# Fitting an antibody Fv to an acyl carrier protein

The target is an acyl carrier protein from Actinomycetes, a member of the family that shuttles growing acyl chains between enzymes.

Target sequence: MEREEVVTALEKALTEVLDQPVHDLKGDTRLFEDLHLDSTTALETLMALEDTIGLEVDPEELDADDFETVDKFTDFVLKAKA

Starting Fv: VH: QVQLQESGPGLVKPSETLSLTCTVSGGSISKIFDFWGWIRQPPGKGLEWIGSIFGIPSTYYNPSLKSRVTISVDTSKNQFSLKMNSMTAADTAVYYCARQKLTYIKGGKSRTVIFVDYWGQGTLVTVSS VL: QSALTQPPSVSGAPGQRVAISCTGSSANTRLGDPSHWYQQLPRTAPKLLIYGGDERPSGVPDRFSGSQSGTSASLVITGLQPEDEADYFCQSSDSKGKVMVFGTGTKVTVL

A model of the two together, with the target as the first chain:
């Protein structure tokens, strides 16, 4: 799975979860600080990605570093799908 | 195993501010899908949720108490705290600190839920002159 | 603030089955969220009994079961035992999962 495909899926998930358009994410965009995610919307985003790209993660295994930026989250997704 | 212990005064005068601290042991307060909350129970009555705080500092309060409640976390001490202003006799209750688990329920309508998986022992707070 | 409605008390003899209902208001946010149940033994803190409508944590006997349908949830105790004499509270959340709402509580008496 390519990085661009992950970012596209993430934009779609965030659009649904935040109920507002999310597009043109940059790698250094901060998910909590710039997009105003919280723990609930972060978990909902993970579950939306499970539905769309088959991401299967145990939420207990995640930490704040995995959600720091779009690049870090994309790295996490690609590692989990490998 | 996670353990929670409330500390603070058992007697508060009317109009004054209650301050309680919860010390967490056997686990870290810093997990992003764990919530830390306060729940109270007036003598002989039911449970009332006061508020909760996430590891990312988003705080959620019972709307009926929101104007006089503040919940905060001190990660260096593995503690979280409750501050409640303008106490009255109606606020006399056992106060519990709690760990809440945020989890996801799959199904026809998938959704997040929050439930309490650990409770402190409770501390009685009496509001009296 | 809304509360979930429970019967004030139920009773049964040892070995019997008791059921406790938990009902939300149909005019409010949905109670379609899975309900959670807590047992409070006399003069103790509550403890988790059932979560997610029907999930039983480790250490909870299988004579405790939960179910949910629409705006109602139910806790069932089969094979009632003297140590089951306690207060039982259901709990749910609003549609965004950010506000906790407890039931009014039910005292179970073992005759």
């Amino acid at each position: 799975m390519e990085r661009e495909e992950v970012v596209t899926a993430l934009e779609k998930a965030l659009t649904e979860v935040l109920d507002q358009p999310v597009h043109d994410l940059k790698g250094d965009t901060r998910l909590f600080e710039d997009l105003h995610l919280d723990s609930t919307t972060a978990l909902e985003t993970l579950m939306a990605l499970e539905d769309t790209i088959g991401l299967e993660v145990d939420p207990e295994e995640l930490d704040a570093d995995d959600f720091e930026t779009v690049d870090k989250f994309t790295d996490f997704v690609l590692k989990a799908k490998a | 195993q996670v353990q929670l212990q409330e500390s603070g005064p058992g007697l508060v005068k009317p109009s004054e501010t209650l301050s309680l601290t919860c010390t967490v042991s056997g686990g870290s307060i810093s997990k992003i899908f764990d919530f830390w909350g306060w729940i109270r129970q007036p003598p002989g009555k039911g449970l009332e949720w006061i508020g909760s705080i996430f590891g990312i500092p988003s705080t959620y309060y019972n709307p009926s108490l929101k104007s006089r409640v503040t919940i905060s976390v001190d990660t260096s001490k593995n503690q979280f705290s409750l501050k409640m202003n303008s106490m009255t006799a109606a606020d006399t209750a056992v106060y519990y600190c709690a760990r809440q688990k945020l989890t996801y329920i799959k199904g026809g309508k998938s959704r997040t839920v929050i439930f309490v998986d650990y409770w402190g022992q409770g501390t009685l707070v009496t509001v009296s002159s | 603030q809304s509360a979930l409605t429970q019967p004030p008390s139920v009773s049964g003899a040892p070995g019997q089955r008791v059921a406790i209902s938990c009902t939300g208001s149909s005019a409010n946010t949905r109670l379609g969220d899975p309900s959670h149940w807590y047992q409070q033994l006399p003069r103790t803190a509550p403890k988790l009994l059932i979560y997610g409508g029907d999930e039983r944590p480790s250490g909870v006997p299988d004579r405790f079961s939960g179910s949910q349908s629409g705006t109602s949830a139910s806790l069932v105790i089969t094979g009632l035992q003297p140590e089951d004499e306690a207060d039982y509270f259901c709990q749910s959340s609003d549609s965004k999962g950010k506000v906790m709402v407890f039931g009014t509580g039910t005292k179970v008496t073992v005759l």

The largely helical site combined nonpolar residues, including F32, L43, L46, M47, P59 and F67, with polar S39 and acidic D38, E44, E50 and E60. Binder residues are marked VH or VL and numbered sequentially along each chain; unmarked residues are the target's. No binder was made or tested, so all structures and outcomes here are predictions.

## The heavy-chain loops around S39 and L43

The first mutant, VH I56K + VH T103P, made the modelled interface deteriorate. The lysine still lay against F32, while the proline gave up a faint contact with L43. VH Y104 reached P59, but VH T112 lost L43, suggesting that proline's rigid backbone had shifted CDR-H3.

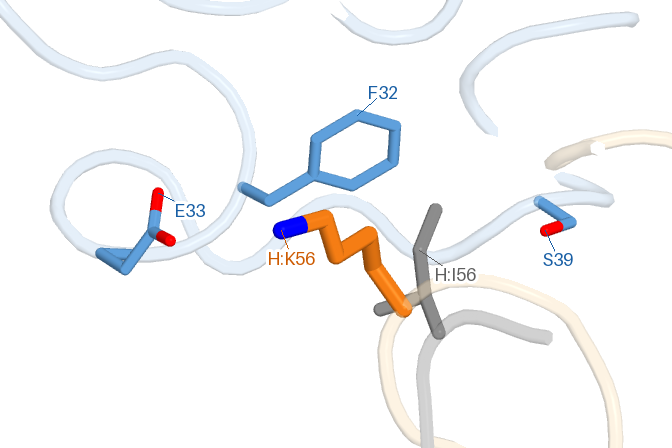
VH I56K near F32, E33 and S39, with the old side chain gray, the new one orange and target residues blue. Each close-up shows one of several predicted models, with close polar atoms joined by dashes; the text follows the consensus of the predictions, so the two can differ.

With VH F33R + VH K101Y, the modelled interface deteriorated sharply, and no reliable binding pose emerged. VH F33 had nestled among S39, L43, L46, P59 and L62, and VH K101 had formed a salt bridge with E60. Putting a charge in that oily hollow and removing one beside an acid could both have been costly.

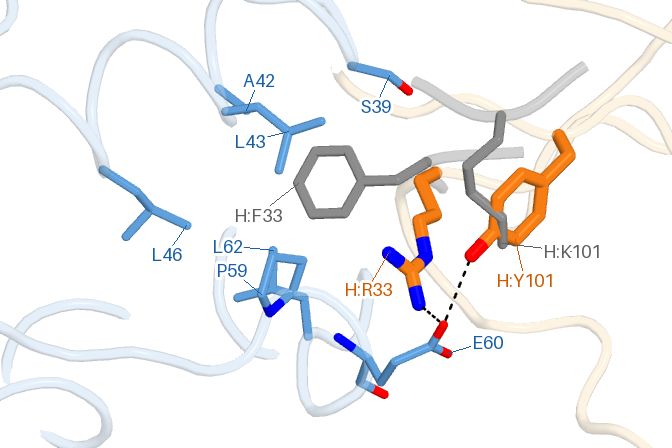
VH F33R + VH K101Y near L43, L46, P59 and E60.

VH I32V + VH F54Y left the modelled interface essentially unchanged. Valine kept the backbone hydrogen bond to S39 and the contact with A64, and added D63, while VH F33 reached F67. The tyrosine lost touch with S39, so gains and losses may have cancelled.

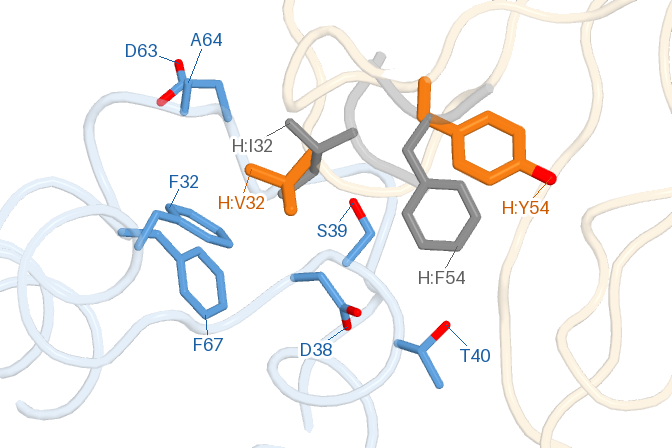
VH I32V + VH F54Y near S39, D63 and A64.

VH F33L + VH Y104F + VH K106N brought a severe deterioration, leaving no dependable model of the complex. The original residues had filled the hollow, covered M47 and paired with E50, respectively. Leucine is nonpolar but smaller than phenylalanine and may have fitted poorly, though the other substitutions could share the blame.

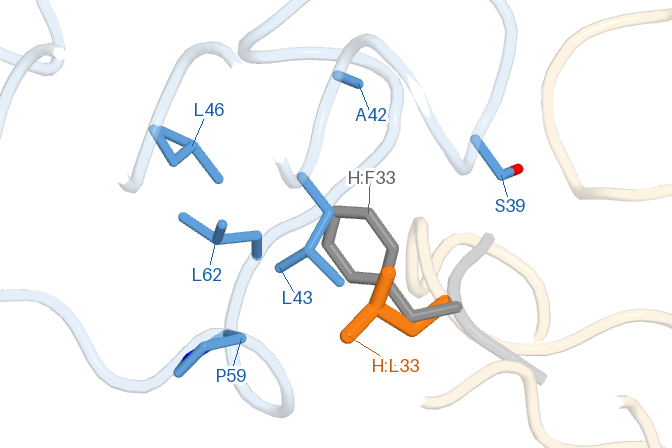
VH F33L near L43, L46, P59 and L62.

The modelled interface also deteriorated greatly with VH F33N + VH L102F, whose placement on the target was uncertain. Polar asparagine probably suited the hollow badly, and phenylalanine may have crowded the space where VH L102 had met S39 and L43.

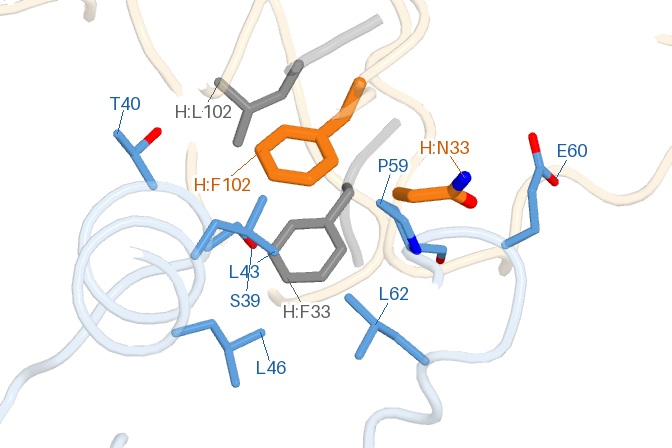
VH F33N + VH L102F near S39, L43 and L46.

## CDR-H2 and the target's acidic rim

After VH F54R + VH I56V, the modelled interface held about level. Arginine replaced the ring's contact with S39 by a hydrogen bond, and valine touched A64 instead of F32. VH T112 moved from L43 to T40, VH S30 formed a backbone hydrogen bond with A64, and VH R99 paired with E60. New polar contacts thus brought no net benefit.

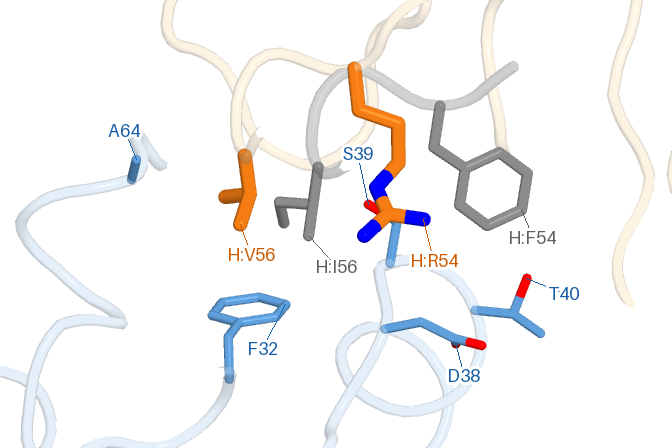
VH F54R + VH I56V near F32, S39 and A64.

VH F54W + VH K106R + VH T112I improved the modelled interface and became the running best. Tryptophan's broader ring spread from S39 to F32 and D38, and arginine preserved the salt bridge with E50. Isoleucine extended the L43 contact to E44 and M47. Greater surface coverage with the charge pair intact was a plausible cause, although no substitution was isolated.

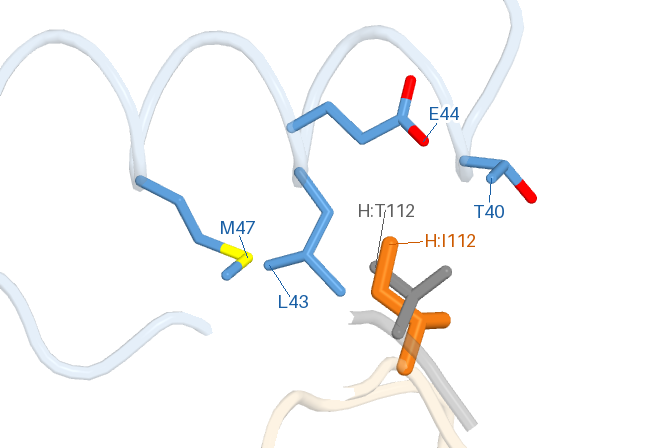
VH T112I near L43, E44 and M47.

On that background, VH K31Y + VH I56L + VH R106S made the modelled interface deteriorate markedly. Where lysine had only grazed E60 and L62, tyrosine hydrogen-bonded to the P59 backbone and rested against L62. VH F33 also gained F67, and VH Y104 gained P59. However, leucine lost F32 and serine lost the E50 salt bridge. Shedding positive charge beside an acidic surface probably outweighed the gains.

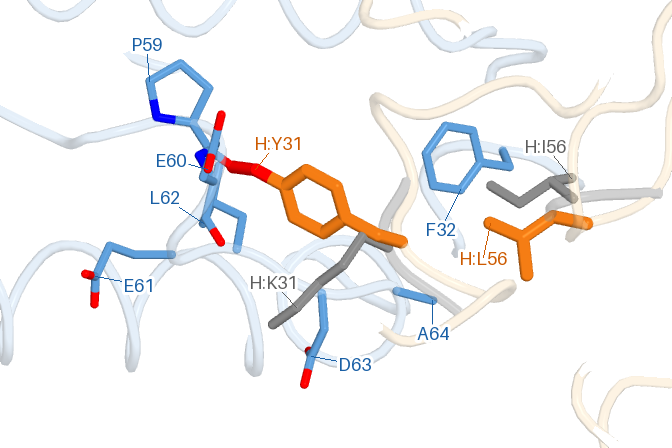
VH K31Y + VH I56L near F32, P59 and L62.

The modelled interface improved with VH K31R + VH I112R, the next running best. VH R31 turned lysine's glancing contacts into hydrogen bonds with the backbone of E60 and L62. VH R112 gave up M47 but kept L43, added T40 and formed a salt bridge with E44, while VH F33 reached F67. Arginine seemed to suit this rim because its stem can cover nonpolar surface while its charged tip donates hydrogen bonds.

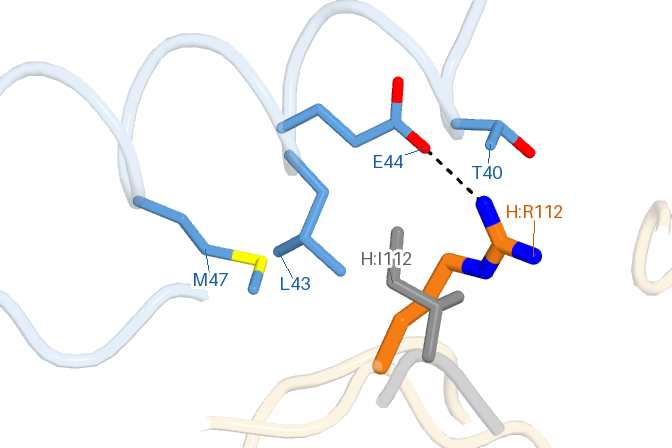
VH I112R near T40, L43, E44 and M47.

VH F33R + VH L102V + VH R112G caused a steep deterioration, with no trustworthy pose. The mutant put a charge in the hollow, shortened a side chain against L43 and removed the partner of E44. Any of these could have destabilized the complex.

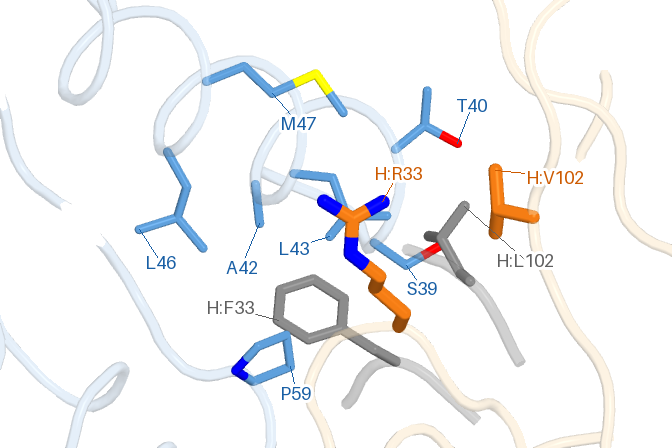
VH F33R + VH L102V near S39, L43, L46 and P59.

## CDR-H1 and the stretch from E60 to F67

With VH R31L + VH S110T, the modelled interface deteriorated substantially. Leucine touched D63, but its side chain could not hydrogen-bond to the backbone of E60 and L62, the likeliest source of the loss. Threonine firmed up a marginal contact with M47. Elsewhere, VH F33 traded S39 for L62, and VH W54 lost a hydrogen bond to S39.

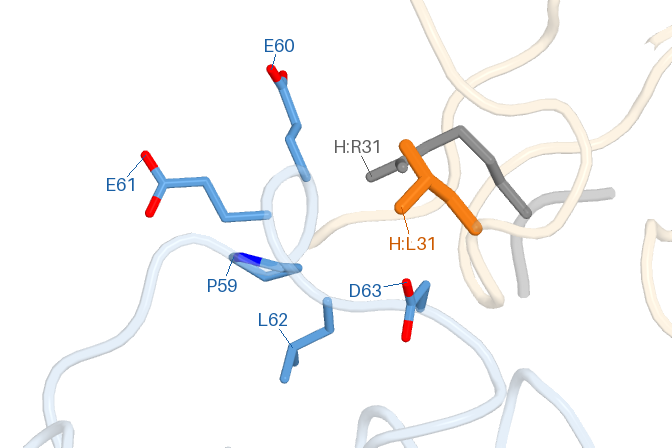
VH R31L near E60, L62 and D63.

VH D34F + VL D33Y improved the modelled interface and was carried forward as the running best. Neither aspartate had made steady contact. The new phenylalanine leaned against E60, whereas the tyrosine stayed clear of the target. Since VH I32 and VH W54 both lost hydrogen bonds to S39, the gain may have come from the ring's contact or from less repulsion with the acidic target.

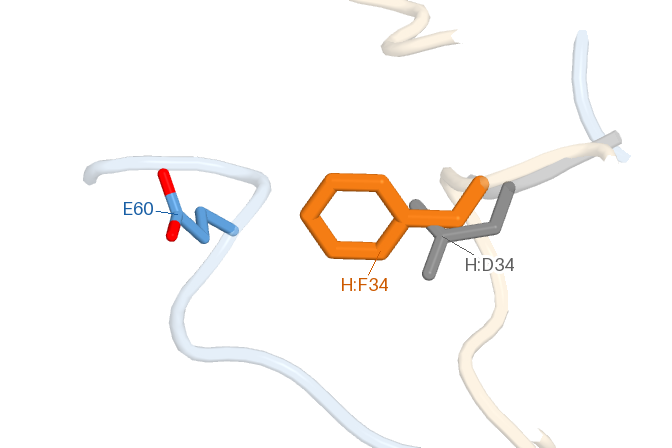
VH D34F beside E60.

Little changed in the modelled interface with VH I32L + VH G55N + VH R112I, so the running best stood. Leucine kept F32, A64 and F67 and traded D63 for L62, including a backbone hydrogen bond. VH S30 bonded to the A64 backbone, and VH R31 switched from E60 to E61. Position VH 55 remained out of contact. VH I112 exchanged T40 and the E44 salt bridge for nonpolar contact with E44 and M47, suggesting that this bridge was replaceable.

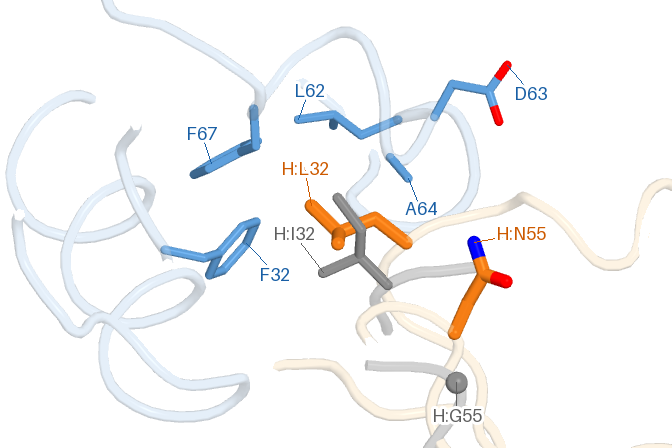
VH I32L + VH G55N near F32, L62, A64 and F67.

VH I32L + VH F35Y + VL M100S led the modelled interface to deteriorate. This time leucine lost D63 without gaining L62. Tyrosine hydrogen-bonded to S39, which phenylalanine had merely touched, and VH R99 paired with E60, but these additions were evidently not enough. Neither residue at VL 100 made steady contact.

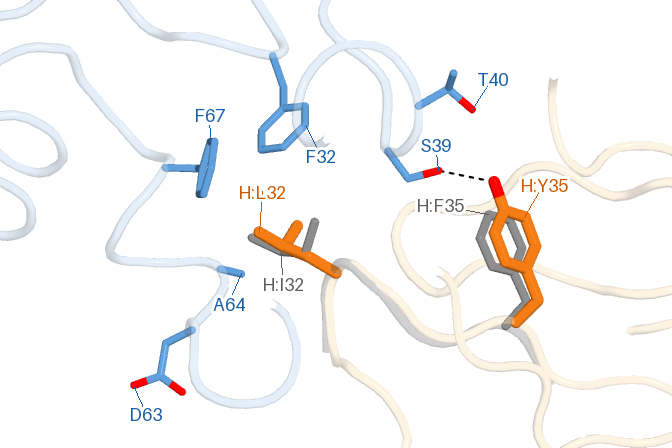
VH I32L + VH F35Y near F32, S39, A64 and F67.

The modelled interface likewise deteriorated with just VH I32L + VL M100S, so the decline did not require VH F35Y. Leucine lost both D63 and A64, though VH R99 again paired with E60. A poorer fit at VH 32 or an indirect effect of losing VL M100 could have been responsible.

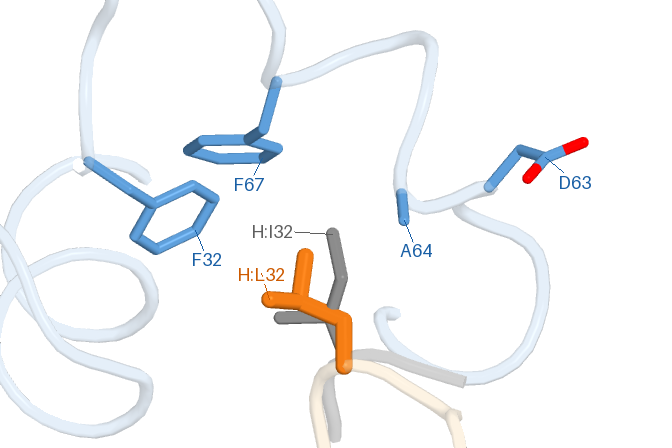
VH I32L near F32, D63, A64 and F67.

VH I32M + VH K101R also produced a deterioration. Methionine kept F32, A64 and F67 but lost D63, while arginine reproduced lysine's contact and salt bridge with E60. Such small contact changes did not clearly explain the result.

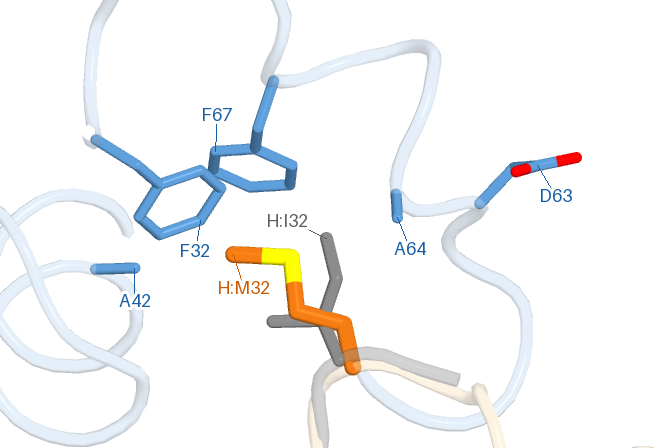
VH I32M near F32, D63, A64 and F67.

## Contacts at F32 and L43

With VH I56R + VH L102A + VL G97D, the modelled interface deteriorated. Arginine reached F32 and formed a salt bridge with E33, where isoleucine no longer made steady contact. Alanine only brushed L43 and P59, giving up leucine's firm contact with S39 and L43, and VH I32 lost D63. Position VL 97 remained out of contact. Lost packing and the added negative charge may have outweighed the new bridge.

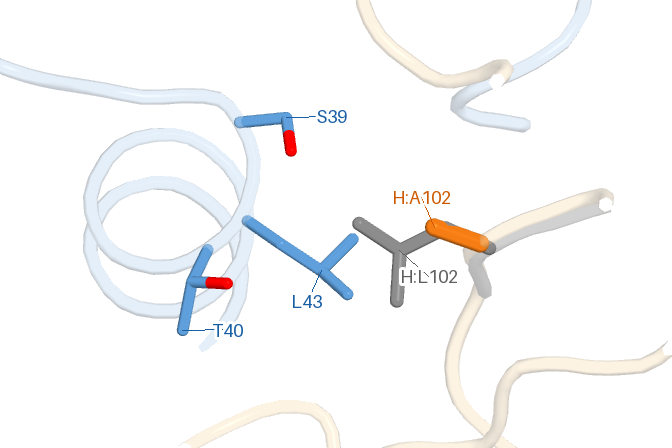
VH L102A near S39, T40 and L43.

## The whole interface

The overall best design carried VH K31R + VH D34F + VH F54W + VH K106R + VH T112R + VL D33Y. Its modelled interface was greatly improved over the start and was predicted with confidence.

Final Fv: VH: QVQLQESGPGLVKPSETLSLTCTVSGGSISRIFFFWGWIRQPPGKGLEWIGSIWGIPSTYYNPSLKSRVTISVDTSKNQFSLKMNSMTAADTAVYYCARQKLTYIRGGKSRRVIFVDYWGQGTLVTVSS VL: QSALTQPPSVSGAPGQRVAISCTGSSANTRLGYPSHWYQQLPRTAPKLLIYGGDERPSGVPDRFSGSQSGTSASLVITGLQPEDEADYFCQSSDSKGKVMVFGTGTKVTVL

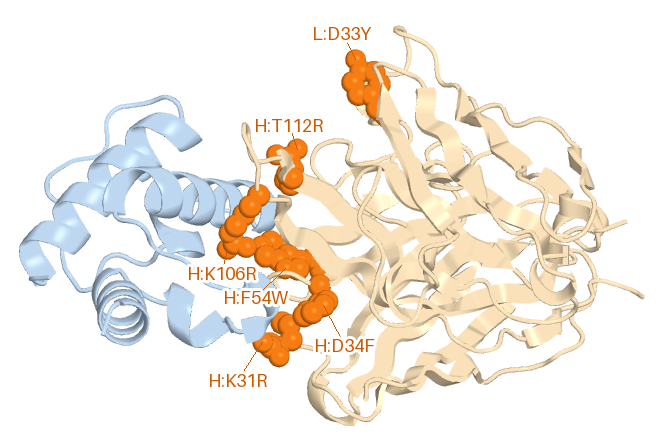
The final complex, with the target pale blue, the binder pale orange and side chains that differ from the start as orange spheres.

The predictions favored a nonpolar core built from the heavy chain. Its centre was the aromatic VH F33 among A42, L43, L46, P59 and F67, supported by leucine at VH 102, isoleucine at VH 32 and tyrosine at VH 104. Broad rings suited the edges: VH W54 over F32, D38 and S39, VH F35 at S39 and VH F34 at E60.

Around that core, they favored long, positive side chains: VH R31 at the backbone of E60 and L62, VH K101 at E60 and VH R106 at E50. Position VH 112, beside L43 and E44, accommodated arginine or isoleucine.

They disfavored replacing VH F33, shrinking VH L102 and removing the positive charge at VH 31 or VH 106, and an extra salt bridge or hydrogen bond did not guarantee a gain. Because every mutant combined substitutions, these preferences remain inferences about individual positions.